User: An arginine sits in a loop of SRP19 from Gordonia, with both chains of an antibody Fv gathered around it. What does the rest of this interface look like?

Target: MIPAYRSSMFTFTRYDPVVLEDLNKKAKKAGLHVADAKKRDLYSIRKVKNGKLVAKNVDADEALRVIKQYK

Starting Fv: VH: QVQLVQSGAEVKKPGASVKVSCKASGYIFRWYYIHWVRQAPGQGLEWMGRINPYNGETKYAPRLQDRVTMTRDTSTSTVYMELSSLRSEDTAVYYCARAQSYSGMRYWGQGTTVTVSS VL: DVVMTQSPLSLPVTLGQPASISCKSSQSLLDSYGDSLLHWFQQRPGQSPRRLIYKASTRSSGVPDRFSGSGSGTDFTLKISRVEAEDVGVYYCMQNIQEPYTFGQGTRLEIK

The two are predicted to dock like this:
Amino acid sequence: MIPAYRSSMFTFTRYDPVVLEDLNKKAKKAGLHVADAKKRDLYSIRKVKNGKLVAKNVDADEALRVIKQYK
Amino acid sequence: QVQLVQSGAEVKKPGASVKVSCKASGYIFRWYYIHWVRQAPGQGLEWMGRINPYNGETKYAPRLQDRVTMTRDTSTSTVYMELSSLRSEDTAVYYCARAQSYSGMRYWGQGTTVTVSS
Amino acid sequence: DVVMTQSPLSLPVTLGQPASISCKSSQSLLDSYGDSLLHWFQQRPGQSPRRLIYKASTRSSGVPDRFSGSGSGTDFTLKISRVEAEDVGVYYCMQNIQEPYTFGQGTRLEIK
Repeated sequence: MIPAYRSSMFTFTRYDPVVLEDLNKKAKKAGLHVADAKKRDLYSIRKVKNGKLVAKNVDADEALRVIKQYK
Repeated sequence: QVQLVQSGAEVKKPGASVKVSCKASGYIFRWYYIHWVRQAPGQGLEWMGRINPYNGETKYAPRLQDRVTMTRDTSTSTVYMELSSLRSEDTAVYYCARAQSYSGMRYWGQGTTVTVSS
Repeated sequence: DVVMTQSPLSLPVTLGQPASISCKSSQSLLDSYGDSLLHWFQQRPGQSPRRLIYKASTRSSGVPDRFSGSGSGTDFTLKISRVEAEDVGVYYCMQNIQEPYTFGQGTRLEIK
């Protein structure tokens, strides 16, 4: 599936997509993946290797903190 | 801690311009719009506009569009609001605020008093 | 522009009693996700505004649970279950469904 395609069909985002791109650049180094949550302005973070949830419904500031503290 | 620190109070004459700064810290500057909101003495809040710090794109309230300019400096994490052709009714406290796109302005600067008097 | 109308504009309240503030918008604030883009702010005397409630009913971090928001679409309410001395100030609703963003006129809460 293409989650970004589905997201663009339902919402007009006011953020430049650079937030998610920046978060994932950092998350990749920690073995994590960041996606938009079902709630606007929020994100989810999962382990790349098994998809297990590390953080749910966190804003960008919190997501960055979680990634930096991981491992 | 997210912080927005604004420049100091200004006293101006009608017809002049004022430029207020708002220095952001404690977060990734390019991630969030900065909005400007003003409040005349004893009055309510008026949205003036906002800037996207990543690309510099702006949107202004129509009532102010011909007189307001917002810019940013990414190297210092600072936004600027300039209001030209000042009138006495522009006397107000000017706030910068960081907003989440769908959740309003969570963080506010301390305010900058601008007094316009002849 | 979306017009935001608050009532009352002045609200004297006895300490420990409830308070209720109405905000009505000239058009629906409901977005395509089902969220109402209506936010409440408190401004204590001499201070910057502080966000209390966002998306009609979600309390901001650090805001006491005596504050609650409700409503959807065009009719919204902020409630304080038991007013405390620190609650003195002016309360504003704001919409951000469309630009320009607009505020209600404000409701001044005072202890009588």

Advisor: Every structure and binding effect here is a computer prediction, not a laboratory measurement. Binder residues are marked HC or LC for heavy or light chain, and numbering runs sequentially along each chain.

That arginine is target R40, met by LC D31, S32 and Y33 and by HC Y102. HC CDR3 hydrogen bonds to target loop residues R14 and D41. On the target's helices, HC W31 lies among V19, L23, A60 and L64 and hydrogen bonds to D22.

User: W to Y at HC position 31, with L to I at LC position 37: good idea or bad idea for binding?

Advisor: Bad idea; predicted binding drops sharply. The tryptophan in HC CDR1 spans a largely hydrophobic patch, while the leucine in LC CDR1 only grazes target R14. The candidate cannot be placed reliably on the target, so its contacts are unknown. A smaller ring may cover the patch poorly, but neither substitution is isolated.

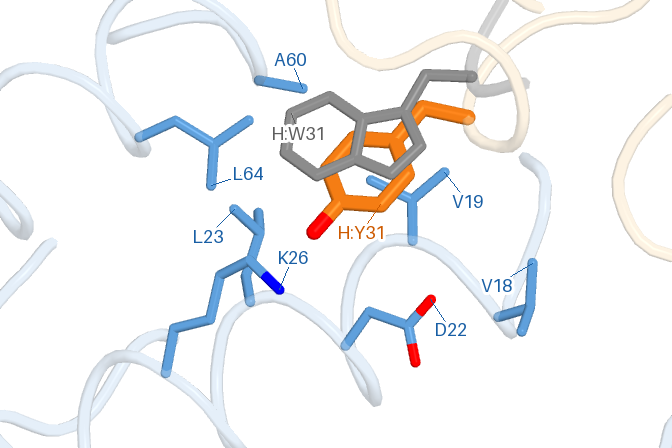
W to Y at HC position 31 near target V19, D22, L23, A60 and L64, with the old side chain gray, the new one orange and target residues blue. The close-ups each come from a single predicted structure, whose polar contacts are dashed; the discussion ignores those that don't recur across predictions.

User: Does Y to F at HC position 32 give the target a stronger partner than the working design?

Advisor: No, an equivalent one is predicted. This CDR1 tyrosine rests against target D61 and hydrogen bonds to it. Without the hydroxyl, the ring meets target A60, the pose shifts, and HC R106 gains a salt bridge to target D61. That may offset the lost bond. The starting Fv remains the working design.

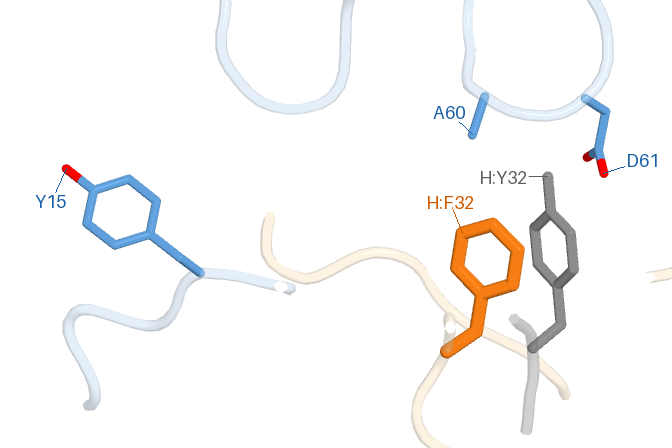
Y to F at HC position 32, with target Y15, A60 and D61.

User: How does W to R at HC position 31, with Y to Q at LC position 33, compare with the working design in affinity?

Advisor: It falls far short in the prediction. The candidate gives up the tryptophan on the target's helices and the LC CDR1 ring against target R40, and no dependable binding arrangement emerges. A charged arginine plausibly suits the hydrophobic patch badly, though the lost tyrosine could contribute.

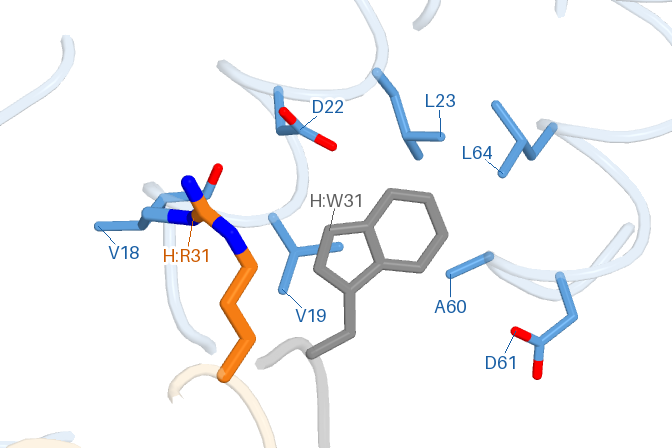
W to R at HC position 31, with target V19, D22, L23, A60 and L64.

User: For D to Y at LC position 31, with N to D at LC position 96, indicate the direction of any change in binding.

Advisor: Downward: modelled binding deteriorates. In LC CDR1, a salt bridge to target R40 gives way to a glancing tyrosine contact. In LC CDR3, position 96 loses its backbone hydrogen bond to target R14. The pose shifts and LC D35 pairs with target K39, but LC Y33 no longer leans on target R40, nor HC Y102 on target D41. A looser hold on both arginines may explain the decline.

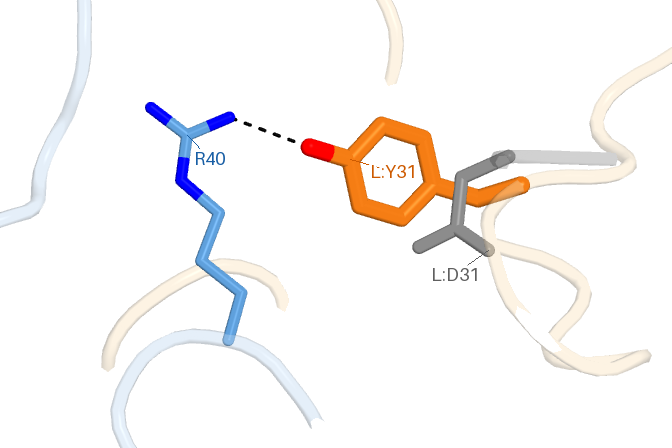
D to Y at LC position 31 beside target R40, with the old binder laid onto the new pose.

User: In what direction, if any, would W to V at HC position 31, with N to Y at HC position 55, move binding?

Advisor: Steeply downward, by prediction. HC N55, in CDR2, has no lasting target contact to lose, whereas valine is probably too short to span the tryptophan's patch. The modelled complex is too uncertain to show what either new side chain does.

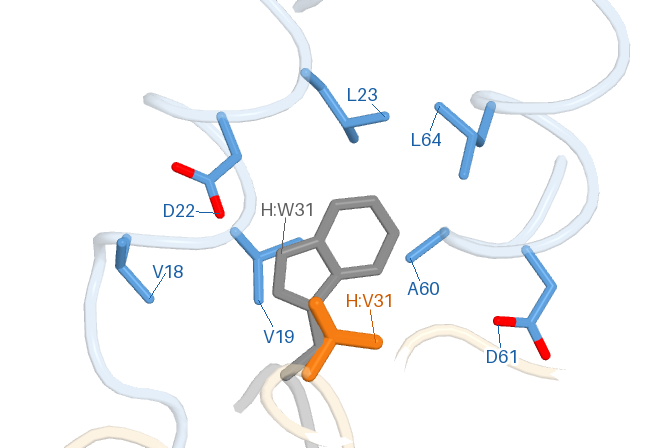
W to V at HC position 31 near target V19, D22, L23 and L64, with the candidate laid onto the earlier design's pose.

User: Rate Y to F at HC position 32, with N to R at HC position 52, as positive, negative or null for affinity.

Advisor: Positive, the prediction says, and both substitutions enter the working design. The pose shifts, with HC F32 again meeting target A60 and HC R106 reaching target D61. In HC CDR2, an asparagine that scarcely reaches target D16 becomes a longer, positive arginine that forms a salt bridge with it. Since the phenylalanine alone is neutral, the arginine probably supplies the gain.

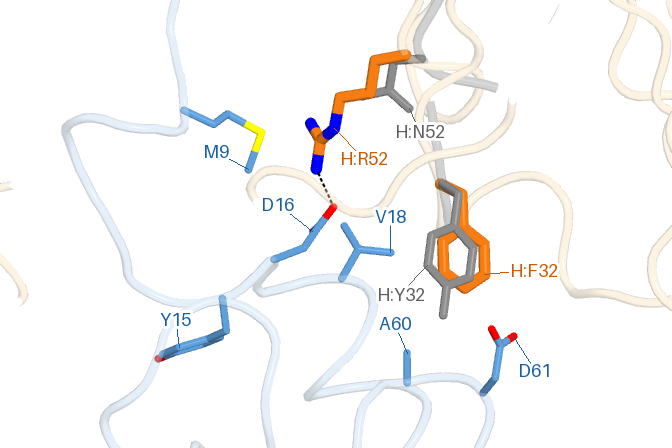
Y to F at HC position 32 and N to R at HC position 52, with target Y15, D16, A60 and D61.

User: F to R at HC position 32, with R to G at HC position 50: good idea or bad idea?

Advisor: Neither, really. Predicted binding holds steady, and the working design stays. HC position 32 moves from target A60 to Y15, while the CDR2 glycine brushes target F12 where the arginine had no steady partner. In the shifted pose, HC Y33 gains contact with target F10 and F12, but HC R98 loses its salt bridge to target D61 and HC CDR3 loosens around target D41. These changes seem to cancel.

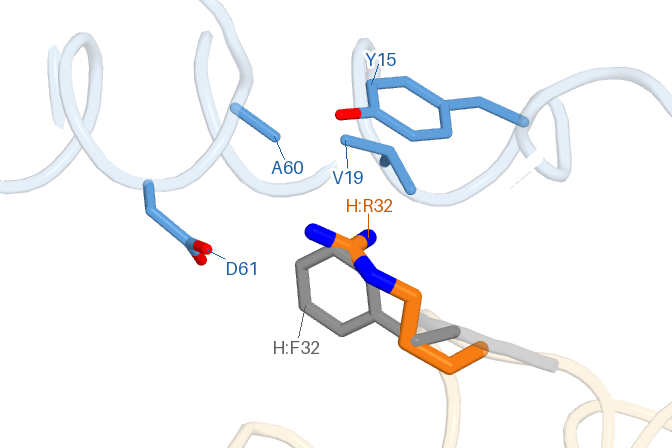
F to R at HC position 32, with target Y15, V19, A60 and D61.

User: Does Y to R at LC position 33 give the target a stronger partner?

Advisor: Yes, a stronger partner is predicted, and it becomes the working design. The tyrosine lies against target T13, R14 and R40. Arginine stays against target R40 and hydrogen bonds to the backbone of target A37 and K38. Elsewhere, HC S101 gains hydrogen bonding to target R14, and HC R30 meets target V18. Arginine is a good donor to backbone carbonyls, and the new bonds apparently outweigh having like charges close together.

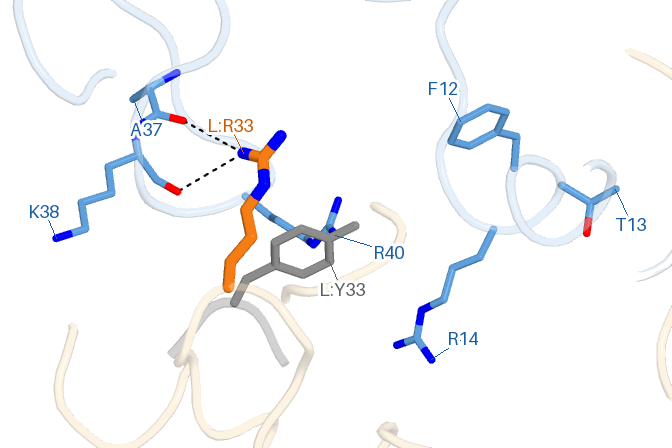
Y to R at LC position 33, with target T13, R14, A37, K38 and R40.

User: How does Q to H at HC position 100, with R to W at LC position 33, compare with the working design?

Advisor: Its computed affinity falls far short. The CDR3 glutamine touches target D41 and hydrogen bonds to target Y43; histidine instead bonds to the target's D41 backbone and contacts D41, L42 and D59. The tryptophan rests on target K38 and K39 without the arginine's backbone bonds. The pose shifts, and HC S101 loses its bonds to target R14. Added surface contact may be a poor trade for these polar links, but either substitution could be responsible.

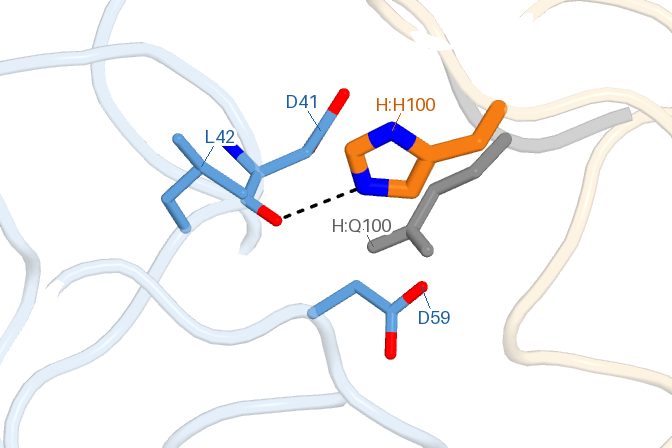
Q to H at HC position 100 near target D41, L42 and D59, with the old binder laid onto the new pose.

User: For E to R at HC position 57, with Y to A at HC position 102, indicate the direction of any change.

Advisor: Downward: binding is expected to deteriorate. HC position 57, in CDR2, has no regular target contact either way. The CDR3 tyrosine lies against target R14, R40 and D41 and hydrogen bonds to R40. Alanine keeps only contact with target R40 and the backbone bond to target D41, while HC S101 and LC N96 lose bonds to target R14. The missing ring is the likelier cause, though it is not isolated.

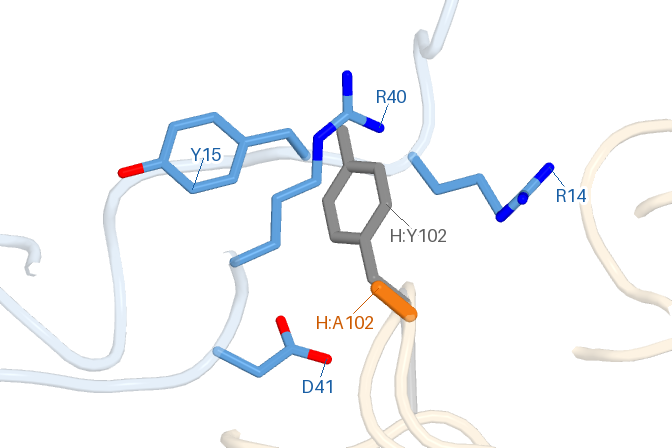
Y to A at HC position 102, with target R14, Y15, R40 and D41.

User: In what direction, if any, would W to Y at HC position 31, with I to D at LC position 97, move binding?

Advisor: Far downward in the model. Tyrosine keeps the hydrogen bond to target D22 and most of the hydrophobic patch, but misses target A60. In LC CDR3, a backbone bond to target R14 fades to a faint touch. HC R106 also loses its bridge to target D61, and HC R30 comes near the similarly charged target K26. The smaller ring, the new negative charge or both could be at fault.

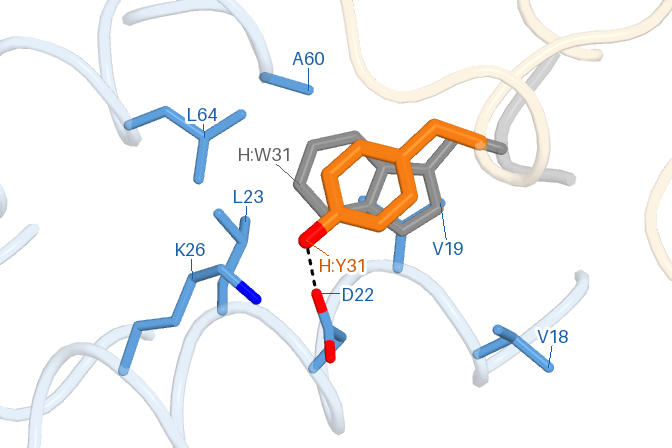
W to Y at HC position 31, with target V19, D22, L23, K26, A60 and L64.

User: Rate I to V at LC position 97 as positive, negative or null.

Advisor: Null, most likely: predicted affinity is about the same, and isoleucine stays. Valine also gives up the backbone bond and only skims target R14. That bond therefore seems dispensable, and its loss alone is unlikely to explain the previous candidate.

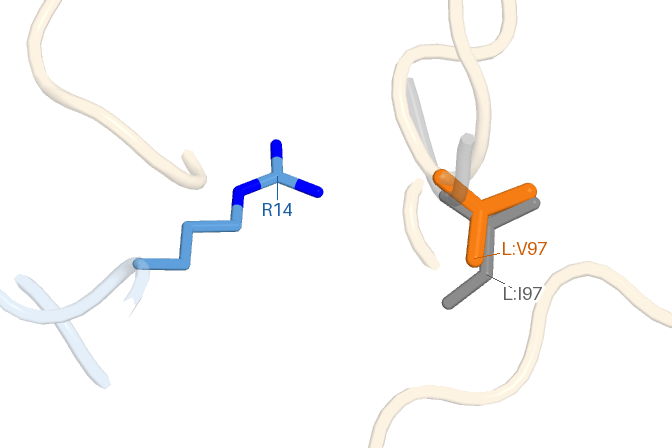
I to V at LC position 97, beside target R14.

User: S to V at HC position 101, with I to R at LC position 97: good idea or bad idea?

Advisor: Bad idea; computed binding drops. Valine keeps the HC CDR3 backbone bonds to target R14 and D41, but lacks the hydroxyl that serine offers to the target's R14 backbone. LC R97 retains its backbone bond to target R14, and LC T58 loses a hydrogen bond to target K39. The missing hydroxyl may matter, as may the added positive charge.

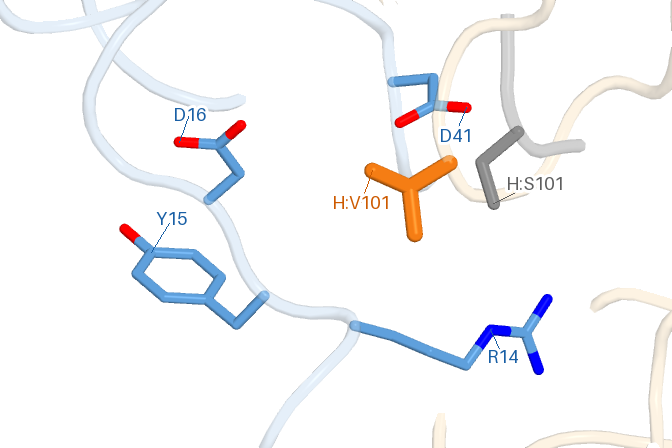
S to V at HC position 101, with target R14, Y15, D16 and D41.

User: Does R to N at HC position 52, with R to D at LC position 33, give the target a stronger partner?

Advisor: No, a much weaker one is predicted. HC position 52 trades its salt bridge to target D16 for contact with target Y15. LC D33 forms a salt bridge with target R40 but lacks the bonds to the target's A37 and K38 backbone, and some bonding to target R14 disappears too. The new charge pair apparently cannot make up for removing both arginines.

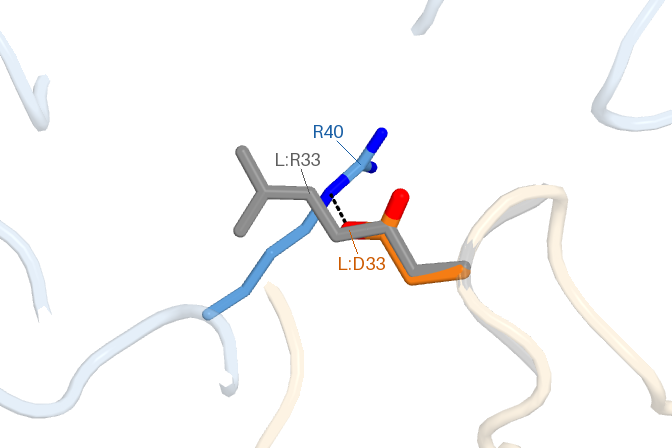
R to D at LC position 33 beside target R40, with the old binder laid onto the new pose.

User: How does P to T at HC position 53, with S to D at LC position 32, compare with the working design?

Advisor: It outperforms it in predicted affinity, and both substitutions are kept. In LC CDR1, a hydrogen bond to target R40 becomes a salt bridge, while LC D31 gives up its own. Target K39 exchanges a hydrogen bond with LC T58 for a salt bridge with LC D35. This rearranged charge pairing may explain the gain. HC position 53 has no steady target contact before or after, though replacing proline could alter CDR2 indirectly.

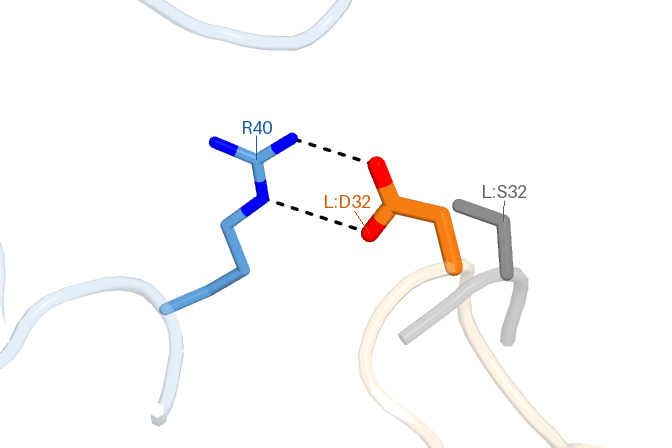
S to D at LC position 32, beside target R40.

User: Which design is best overall?

Advisor: The current working design, predicted to bind far better than the start. It carries HC F32, R52 and T53 with LC D32 and R33.

Final Fv: VH: QVQLVQSGAEVKKPGASVKVSCKASGYIFRWFYIHWVRQAPGQGLEWMGRIRTYNGETKYAPRLQDRVTMTRDTSTSTVYMELSSLRSEDTAVYYCARAQSYSGMRYWGQGTTVTVSS VL: DVVMTQSPLSLPVTLGQPASISCKSSQSLLDDRGDSLLHWFQQRPGQSPRRLIYKASTRSSGVPDRFSGSGSGTDFTLKISRVEAEDVGVYYCMQNIQEPYTFGQGTRLEIK

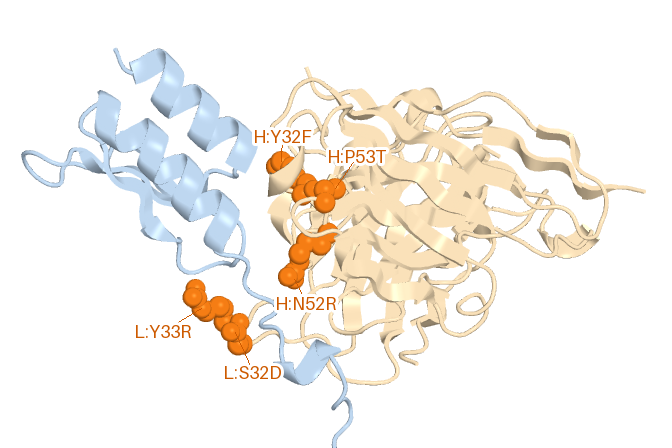
The whole final complex, with the target pale blue, the binder pale orange and side chains that differ from the start as orange spheres.

User: What does this target want from a binder?

Advisor: On the helices, the predictions favor tryptophan at HC position 31, covering target V19, L23, A60 and L64 while bonding to D22. Every candidate replacing it fares far worse, although each carries another substitution. HC position 32 is more tolerant.

Between target R14, R40 and D41, they favor retaining HC Q100, S101 and Y102, which offer an amide, a small hydroxyl and an aromatic ring. In LC CDR1, they favor an acid at position 32 for target R40 and an arginine at position 33 for the target's A37 and K38 backbone. Arginine is also favored at HC position 52, though its bridge to target D16 is not among the final model's contacts.

The predictions argue against shrinking the aromatics at HC positions 31 and 102, or trading hydrogen bonds to the target's backbone for bulk or a simple charge match.